# A minibinder for Peptidase inhibitor family I36

Our target is Peptidase inhibitor family I36, from Streptomyces, possibly just one domain of the protein.

Target sequence: MRKLATGIAATALVAGFAVGTSGGASAAPATPAAPQYQSCVSGYYCVWTFDSYTGTRYKFQYSNPDWSQTSQAGAYHNDQSSWNSGTSGMGVYLIGDGGRILGCLPDGHGWWHHNPANRGEGNQWTWAC

Starting binder: QQPVILTEEEKKELEKLAEELFKKYFPTGVFKALAREVSDRVPHNDVRGKLIEYLHKRWKKAQ

Predicted structure:
């Protein structure tokens, strides 16, 4: 019984980290629920810790060869889904171990499930997608 | 998508892990090596991300 009740504190911690995204705005004159990838800021490549653009969101305006060297180091090997909200028409390379290109995501598109998941180390804007 | 809810004991174990890894890598190692070890040892993505972010902030402050 006590092990079944362990779910309270970590859910609160996870929700606490996302608190600024869902406050009372839904009670104000809010628009209808949008697809979750719409939280990706225009001009950015966004990466989420769970599939289907859920969990913690990280966002990258510029190419980053190593996410672990940025203030968003939590994205390192922690990428389950992503979305390209770029405004220039460029695609994005998802960069993995050793600089390996794991995929090429066109502008205005997303991967709801990275395969392989959690191997991302960086991102590089490119005209090659 | 399964949120992980941590007990107080699990939080204490994560705090111990954070201290162990910080001491292992700082100041003579590199942060990427620390982040890779967290990635290998912490299975839940939300917990892993928060731990890496915590350690990154601490790393920058300690420099």
């Amino acid at each position: 019984m006590r092990k079944l009740a362990t779910g309270i504190a970590a859910t609160a911690l996870v929700a606490g980290f996302a608190v600024g995204t869902s406050g009372g705005a839904s009670a104000a004159p809010a628009t209808p629920a949008a697809p979750q990838y719409q939280s990706c800021v225009s001009g950015y490549y966004c990466v989420w810790t769970f599939d289907s653009y859920t969990g913690t969101r990280y966002k990258f305006q510029y190419s980053n060869p190593d996410w672990s060297q940025t203030s968003q180091a939590g994205a390192y090997h922690n990428d389950q889904s992503s979305w390209n909200s770029g405004t220039s028409g460029m695609g994005v390379y998802l960069i993995g171990d050793g600089g390996r290109i794991l995929g090429c995501l066109p502008d205005g598109h997303g991967w709801w499930h990275h395969n392989p998941a959690n191997r991302g180390e960086g991102n590089q804007w490119t005209w090659a997608c | 998508q399964q949120p992980v809810i941590l007990t107080e004991e699990e939080k204490k174990e994560l705090e111990k892990l954070a201290e162990e890894l910080f001491k292992k890598y700082f100041p003579t190692g590199v942060f990427k090596a620390l982040a890779r070890e967290v990635s290998d040892r912490v299975p839940h993505n939300d917990v892993r991300g928060k731990l890496i972010e915590y350690l990154h902030k601490r790393w920058k402050k300690a420099q």

Each structure and effect we discuss comes from a computed prediction of the interface, not from a measurement.

## Helix 2 against the target's Tyr76 and Ser68

We begin with Ala35Gly, in the binder's second helix, where the alanine rests against the target's Tyr76. Predicted affinity is much lower, and the variant has no reliable placement on the target. Glycine takes away the methyl group that meets the ring, and it probably loosens the helix too.

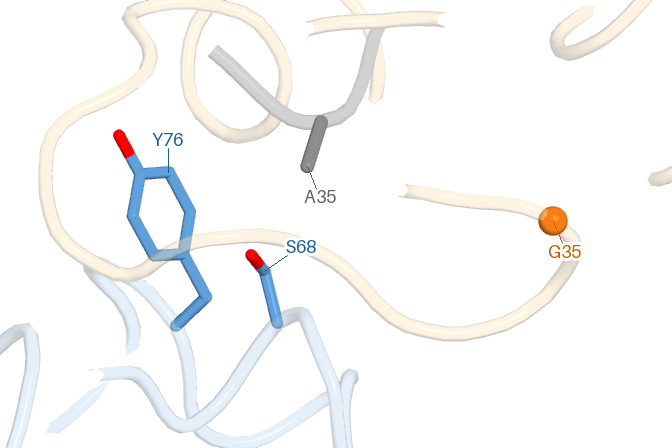
Ala35Gly laid onto the parent's pose near target Ser68 and Tyr76, with the old side chain gray, the new one orange and target residues blue. These views use one predicted model apiece and draw its polar contacts as dashes; the discussion ignores those that don't recur across predictions.

Round 2 tries Ala35Lys at that same contact with Tyr76. This is a far poorer predicted binder, again without a trustworthy pose. Taken together, the two rounds suggest a snug space that a methyl group fills and a long, charged chain overfills.

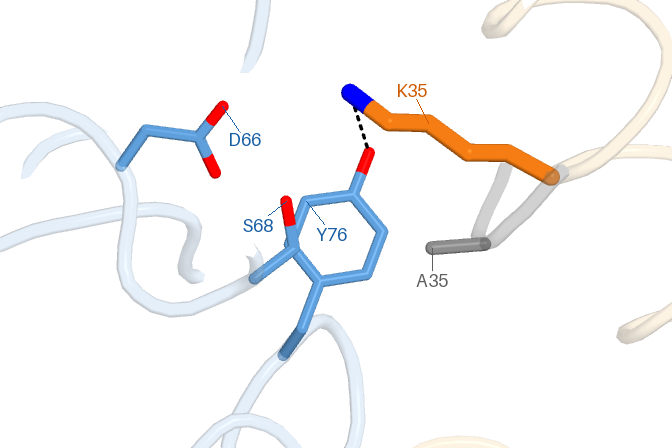
Ala35Lys with target Asp66, Ser68 and Tyr76.

One turn earlier, the binder's Phe31 lies against target Ser68, and round 3 makes Phe31Leu. The substitution is predicted to destabilize the complex. No clear binding mode emerges, but leucine may cover this surface less well than a broad, flat ring.

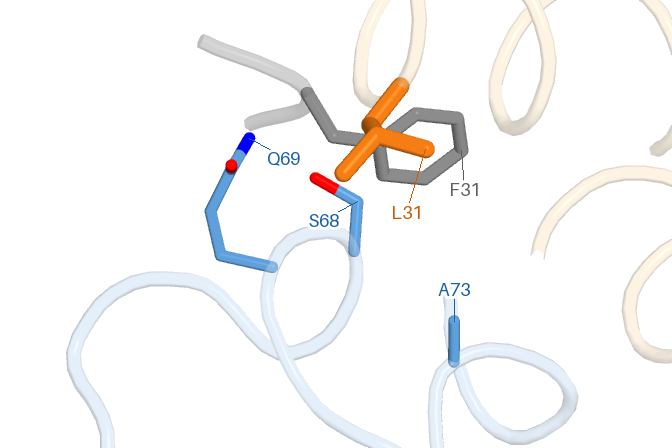
Phe31Leu with target Ser68, Gln69 and Ala73.

## Around the target's His77 and Asn78

Round 4 combines Gln1Met/Leu6Val/Arg48Leu. The binder's Gln1 touches target Phe50, Leu6 has no consistent contact, and Arg48, in helix 3, hydrogen-bonds to the target's His77 backbone and to Asn78. Predicted affinity is lower and the pose is uncertain. Leucine cannot make the arginine's hydrogen bonds, a plausible cost, though we cannot separate the three substitutions.

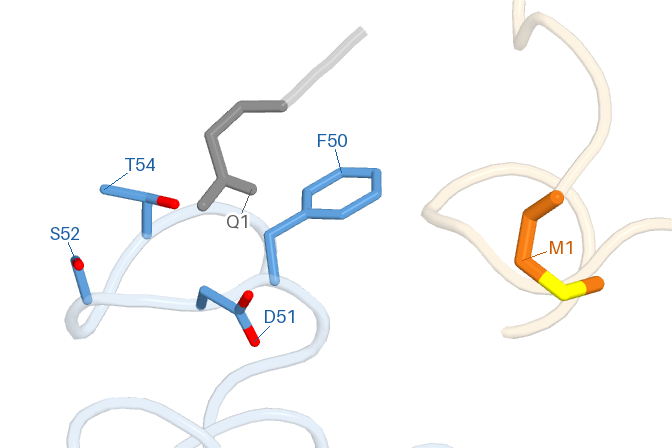
Gln1Met laid onto the parent's pose, with target Phe50, Asp51, Ser52 and Thr54.

Next comes Ser39Pro, replacing a helix 2 serine that touches target His77 and hydrogen-bonds to it. We get a poorer predicted binder with no dependable pose. Proline lacks a backbone NH, so it may distort the helix where it meets the target.

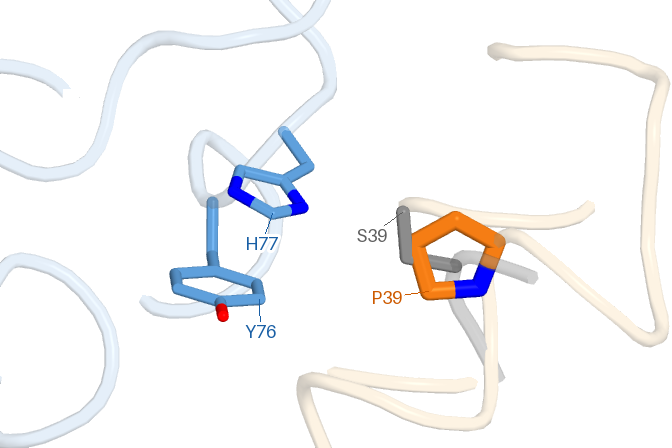
Ser39Pro laid onto the parent's pose, with target Tyr76 and His77.

Round 6 is Arg48Lys alone, at the residue that bonds to the His77 backbone and Asn78. Predicted affinity is much higher, and this becomes the parent sequence. Lysine keeps the backbone hydrogen bond and now simply leans on Asn78. The binder also shifts, bringing its Gln1 against target Gly55 and breaking the salt bridge from its Lys32 to target Asp66. Perhaps the compact amine fits here more easily than arginine's wide guanidinium group.

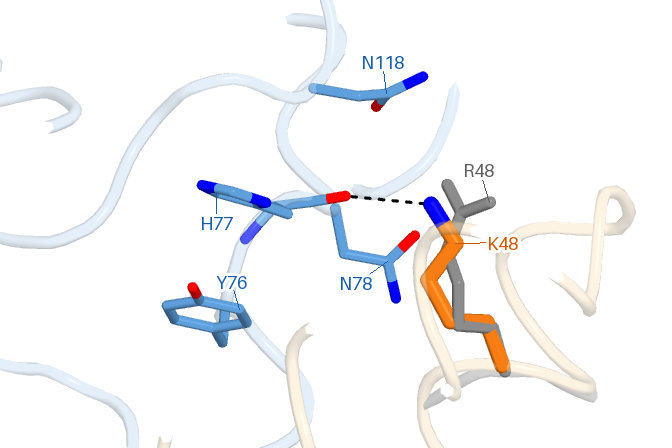
Arg48Lys, with the old binder laid onto the new pose, beside target Tyr76, His77, Asn78 and Asn118.

## Helix 1 and the binder's periphery

Glu9Tyr, in round 7, changes a helix 1 residue with no lasting hold on the target. It is predicted to destabilize the complex. The tyrosine finds no regular partner either, so the contacts do not explain this result.

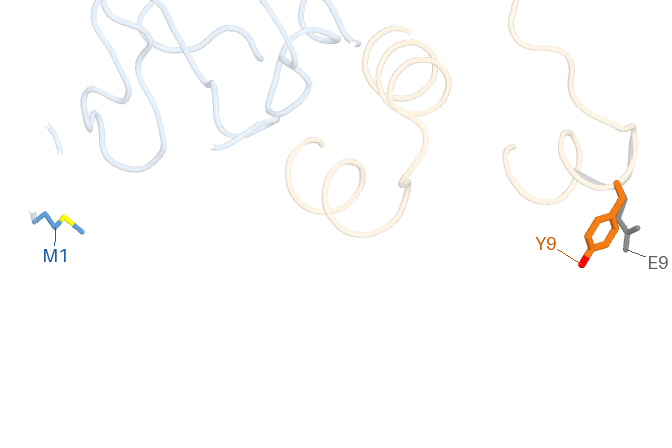
Glu9Tyr with target Met1.

Round 8 brings Glu9Ala/Leu14Lys/Arg41Tyr. The first two positions make no persistent target contact, and Arg41, in helix 2, only grazes target Ala5. Predicted affinity is essentially unchanged, so we keep the parent sequence. None of the new residues engages the target consistently, which may be why they are tolerated, although the pose moves and binder Gln1 leaves Gly55.

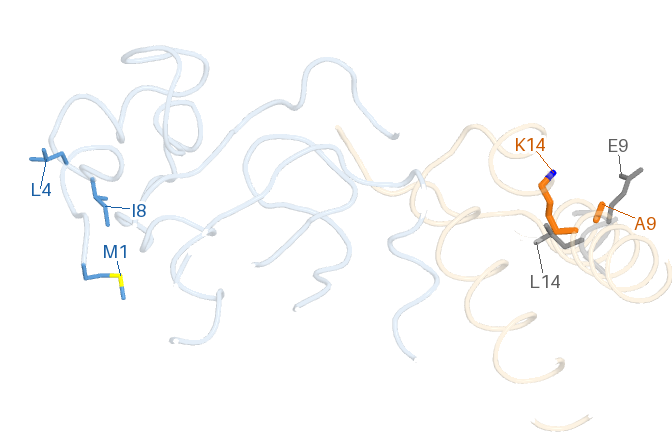
Leu14Lys and Glu9Ala with target Met1, Leu4 and Ile8.

## Where helices 2 and 3 meet the target

In round 9 we have Lys48Arg/Glu53Gly/His56Lys, all in helix 3. Lys48 holds the target's His77 backbone and touches Asn78, Glu53 hydrogen-bonds to Tyr58 and lies against it and Gly74, and His56 sits on Ala73. The trio makes a poorer predicted binder.

In the shifted pose, Arg48 regains its bond to Asn78, Lys56 touches Gln69 and Ala73, and binder Arg36 gains a hydrogen bond to Tyr76. Gly53, however, loses Tyr58 and scarcely reaches Gly74. Undoing round 6 could account for the decline, and the glycine may add to it.

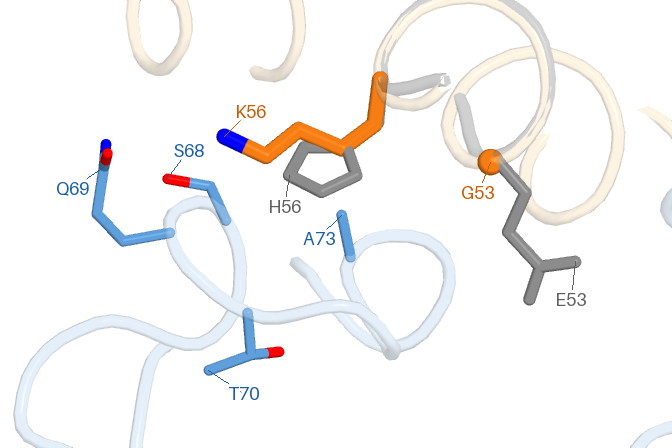
His56Lys and Glu53Gly, with the old binder laid onto the new pose, near target Ser68, Gln69, Thr70 and Ala73.

Round 10, Ser39Ala, removes the hydroxyl from the serine that bonds to and touches target His77. This is predicted to stabilize the complex, and it joins Lys48 in the parent sequence. Alanine still lies against His77 without the hydrogen bond. As the pose adjusts, binder Asn45 also gives up one bond to Asn78, and Gln1 leaves Gly55. A close fit and alanine's preference for helices probably outweigh those losses, which would also agree with the proline result.

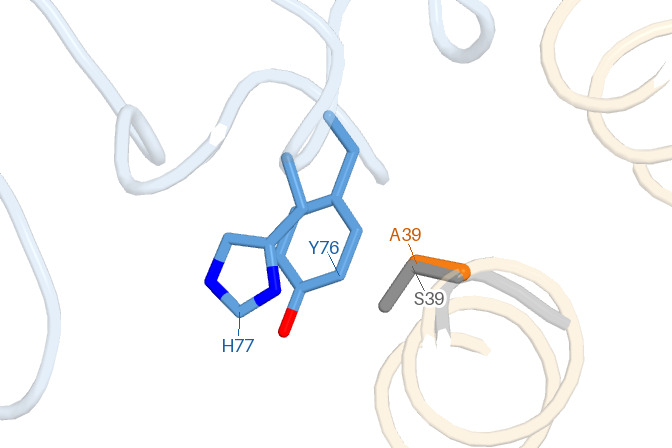
Ser39Ala, with the old binder laid onto the new pose, beside target Tyr76 and His77.

Now consider Asn45Leu. This helix 3 asparagine nestles among target Thr49, Phe50 and Asn78. It hydrogen-bonds to the Thr49 backbone, Gln80 and Asn118, while its own backbone bonds to Asn78. Predicted affinity is far lower, and no convincing pose remains. Leucine is similar in size but has no amide, so it likely leaves several polar target groups without a partner.

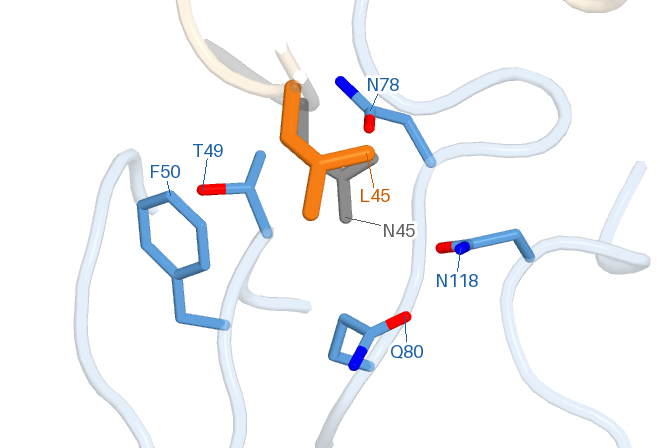
Asn45Leu with target Thr49, Phe50, Asn78, Gln80 and Asn118.

## The acidic patch at the target's Asp66 and Glu121

Round 12 introduces Lys11Val/Leu17Asn/Lys32Arg. Lys11 and Leu17, in helix 1, have no stable target contact. Lys32, in helix 2, rests on Asp66 and Tyr76 and forms a salt bridge with Glu121. The set is predicted to destabilize the complex.

Yet Arg32 keeps that packing and pairs with both Asp66 and Glu121. In the altered pose, binder Arg36 also pairs with Asp97, and Asn45 recovers its bond to Asn78. These gains do not explain the outcome. Val11 and Asn17 remain off the interface, but both are weak helix formers and might unsettle the binder's fold.

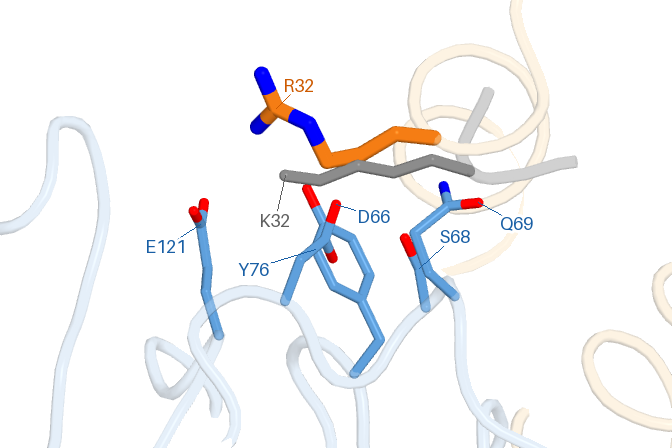
Lys32Arg with target Asp66, Ser68, Gln69, Tyr76 and Glu121.

Round 13 introduces Gln1His/Leu14Ile/Lys32Gln. Gln1 now only brushes target Thr54, Leu14 has no regular contact, and Lys32 has the packing and salt bridge we just saw. The result is a better predicted binder, and all three substitutions pass into the parent sequence.

The pose shifts, and His1 settles against target Phe50 and Gly55, while Ile14 stays uninvolved. Gln32 still lies on Asp66 and Tyr76, trading the Glu121 salt bridge for a hydrogen bond to Asp66. Either new contact could help, and we cannot assign the credit, but position 32 appears not to need a charge.

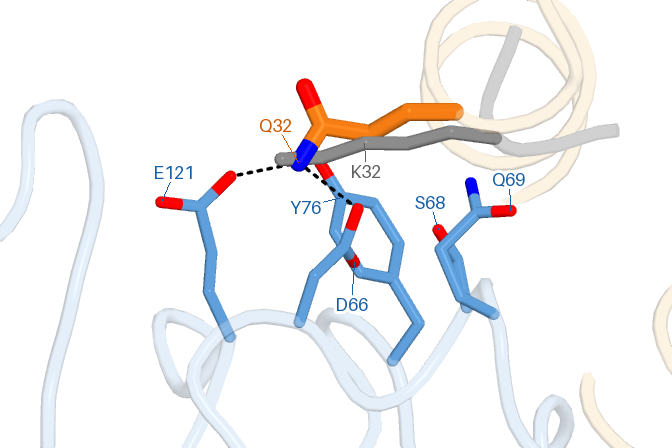
Lys32Gln with target Asp66, Ser68, Gln69, Tyr76 and Glu121.

## The target's Thr49 and Thr56

Round 14 is Asp46Phe, where the helix 3 aspartate hydrogen-bonds to target Thr49 and Thr56 and touches Phe50. It is predicted to destabilize the complex severely. The phenylalanine hardly reaches Thr56, and the binder moves, losing its contacts from His1 to Gly55, His44 to Phe50 and Asn45 to Asn118. A small carboxylate between two hydroxyls seems to anchor this whole region in a way a bulky ring cannot.

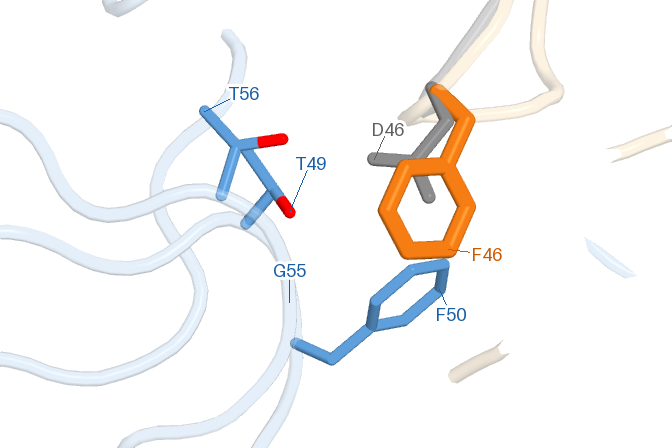
Asp46Phe, with the old binder laid onto the new pose, beside target Thr49, Phe50, Gly55 and Thr56.

Round 15 combines Gln32Lys/Asp46Phe/His56Lys. In the parent sequence, Gln32 bonds to target Asp66, Asp46 bonds to the two threonines, and His56 bonds to the Thr70 backbone while touching Ala73. Predicted affinity is much lower, with no credible pose. Asp46Phe alone could explain that, so we learn little about the lysines except that they do not compensate.

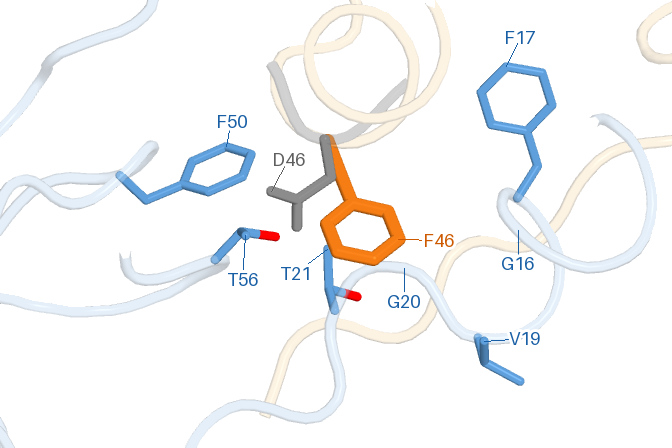
Asp46Phe laid onto the parent's pose, with target residues including Phe17, Phe50 and Thr56.

## Helix 2 along the target's Tyr76 and His77

Ala39Tyr, in round 16, puts a large ring where alanine lies against target His77. The variant is a far poorer predicted binder and cannot be placed reliably. Crowding is the likely cause: of the residues tried here, only the small serine and alanine give a defined pose.

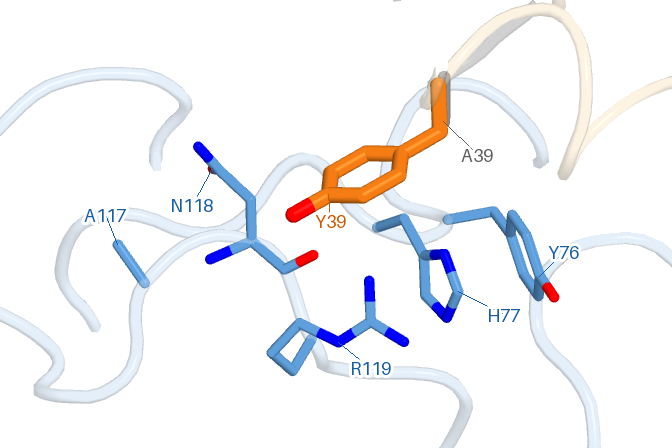
Ala39Tyr laid onto the parent's pose, with target Tyr76, His77, Ala117, Asn118 and Arg119.

Round 17 makes Arg36Leu, replacing an arginine that both lies against target Tyr76 and hydrogen-bonds to it. Predicted affinity comes out far lower. Leucine keeps the packing but loses the bond, and the binder shifts so that its Ile14 meets target Leu4. Nonpolar contact alone seems insufficient here, and arginine's polar tip may help hold the helix in position.

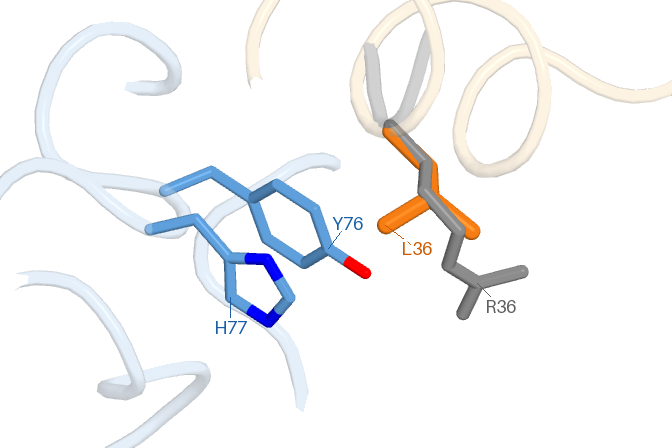
Arg36Leu, with the old binder laid onto the new pose, beside target Tyr76 and His77.

## What this target wants from a binder

The best design overall comes from round 13 and carries Gln1His/Leu14Ile/Lys32Gln/Ser39Ala/Arg48Lys. Its interface is modelled with confidence, and its predicted affinity is much higher than that of the starting binder.

Final binder: HQPVILTEEEKKEIEKLAEELFKKYFPTGVFQALAREVADRVPHNDVKGKLIEYLHKRWKKAQ

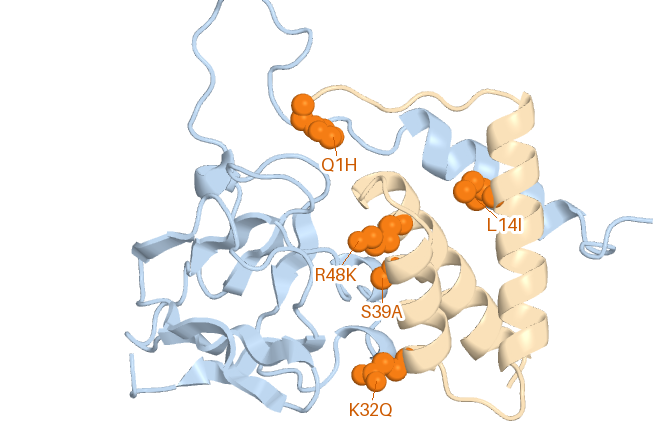
The whole final complex, with the target pale blue, the binder pale orange and the side chains that differ from the start as orange spheres.

The predictions place the interface mainly on binder helices 2 and 3. In helix 2, they favor alanine at 35 and 39, close against the target's Tyr76 and His77. Around these, they prefer an aromatic ring at 31 over Ser68 and an arginine at 36 that can bond to Tyr76. A neutral glutamine at 32 is compatible with the Asp66 patch.

In helix 3, they favor precise polar partners: Asn45 among the target's Thr49, Asn78, Gln80 and Asn118, Asp46 between Thr49 and Thr56, and lysine over arginine at 48, by the His77 backbone. Binder Ile52, Glu53 and His56 cover target Tyr58, Thr70, Ala73 and Gly74, while His1 and His44 meet Phe50, though none of these five is tested alone.

The predictions argue against glycine or a long side chain at 35, proline or a large ring at 39, and hydrophobic replacements at 36, 45 and 46. Extra salt bridges are no guarantee of a better predicted binder. What this surface appears to reward is a close fit, with small side chains in the tight spaces and polar groups where the target offers them partners.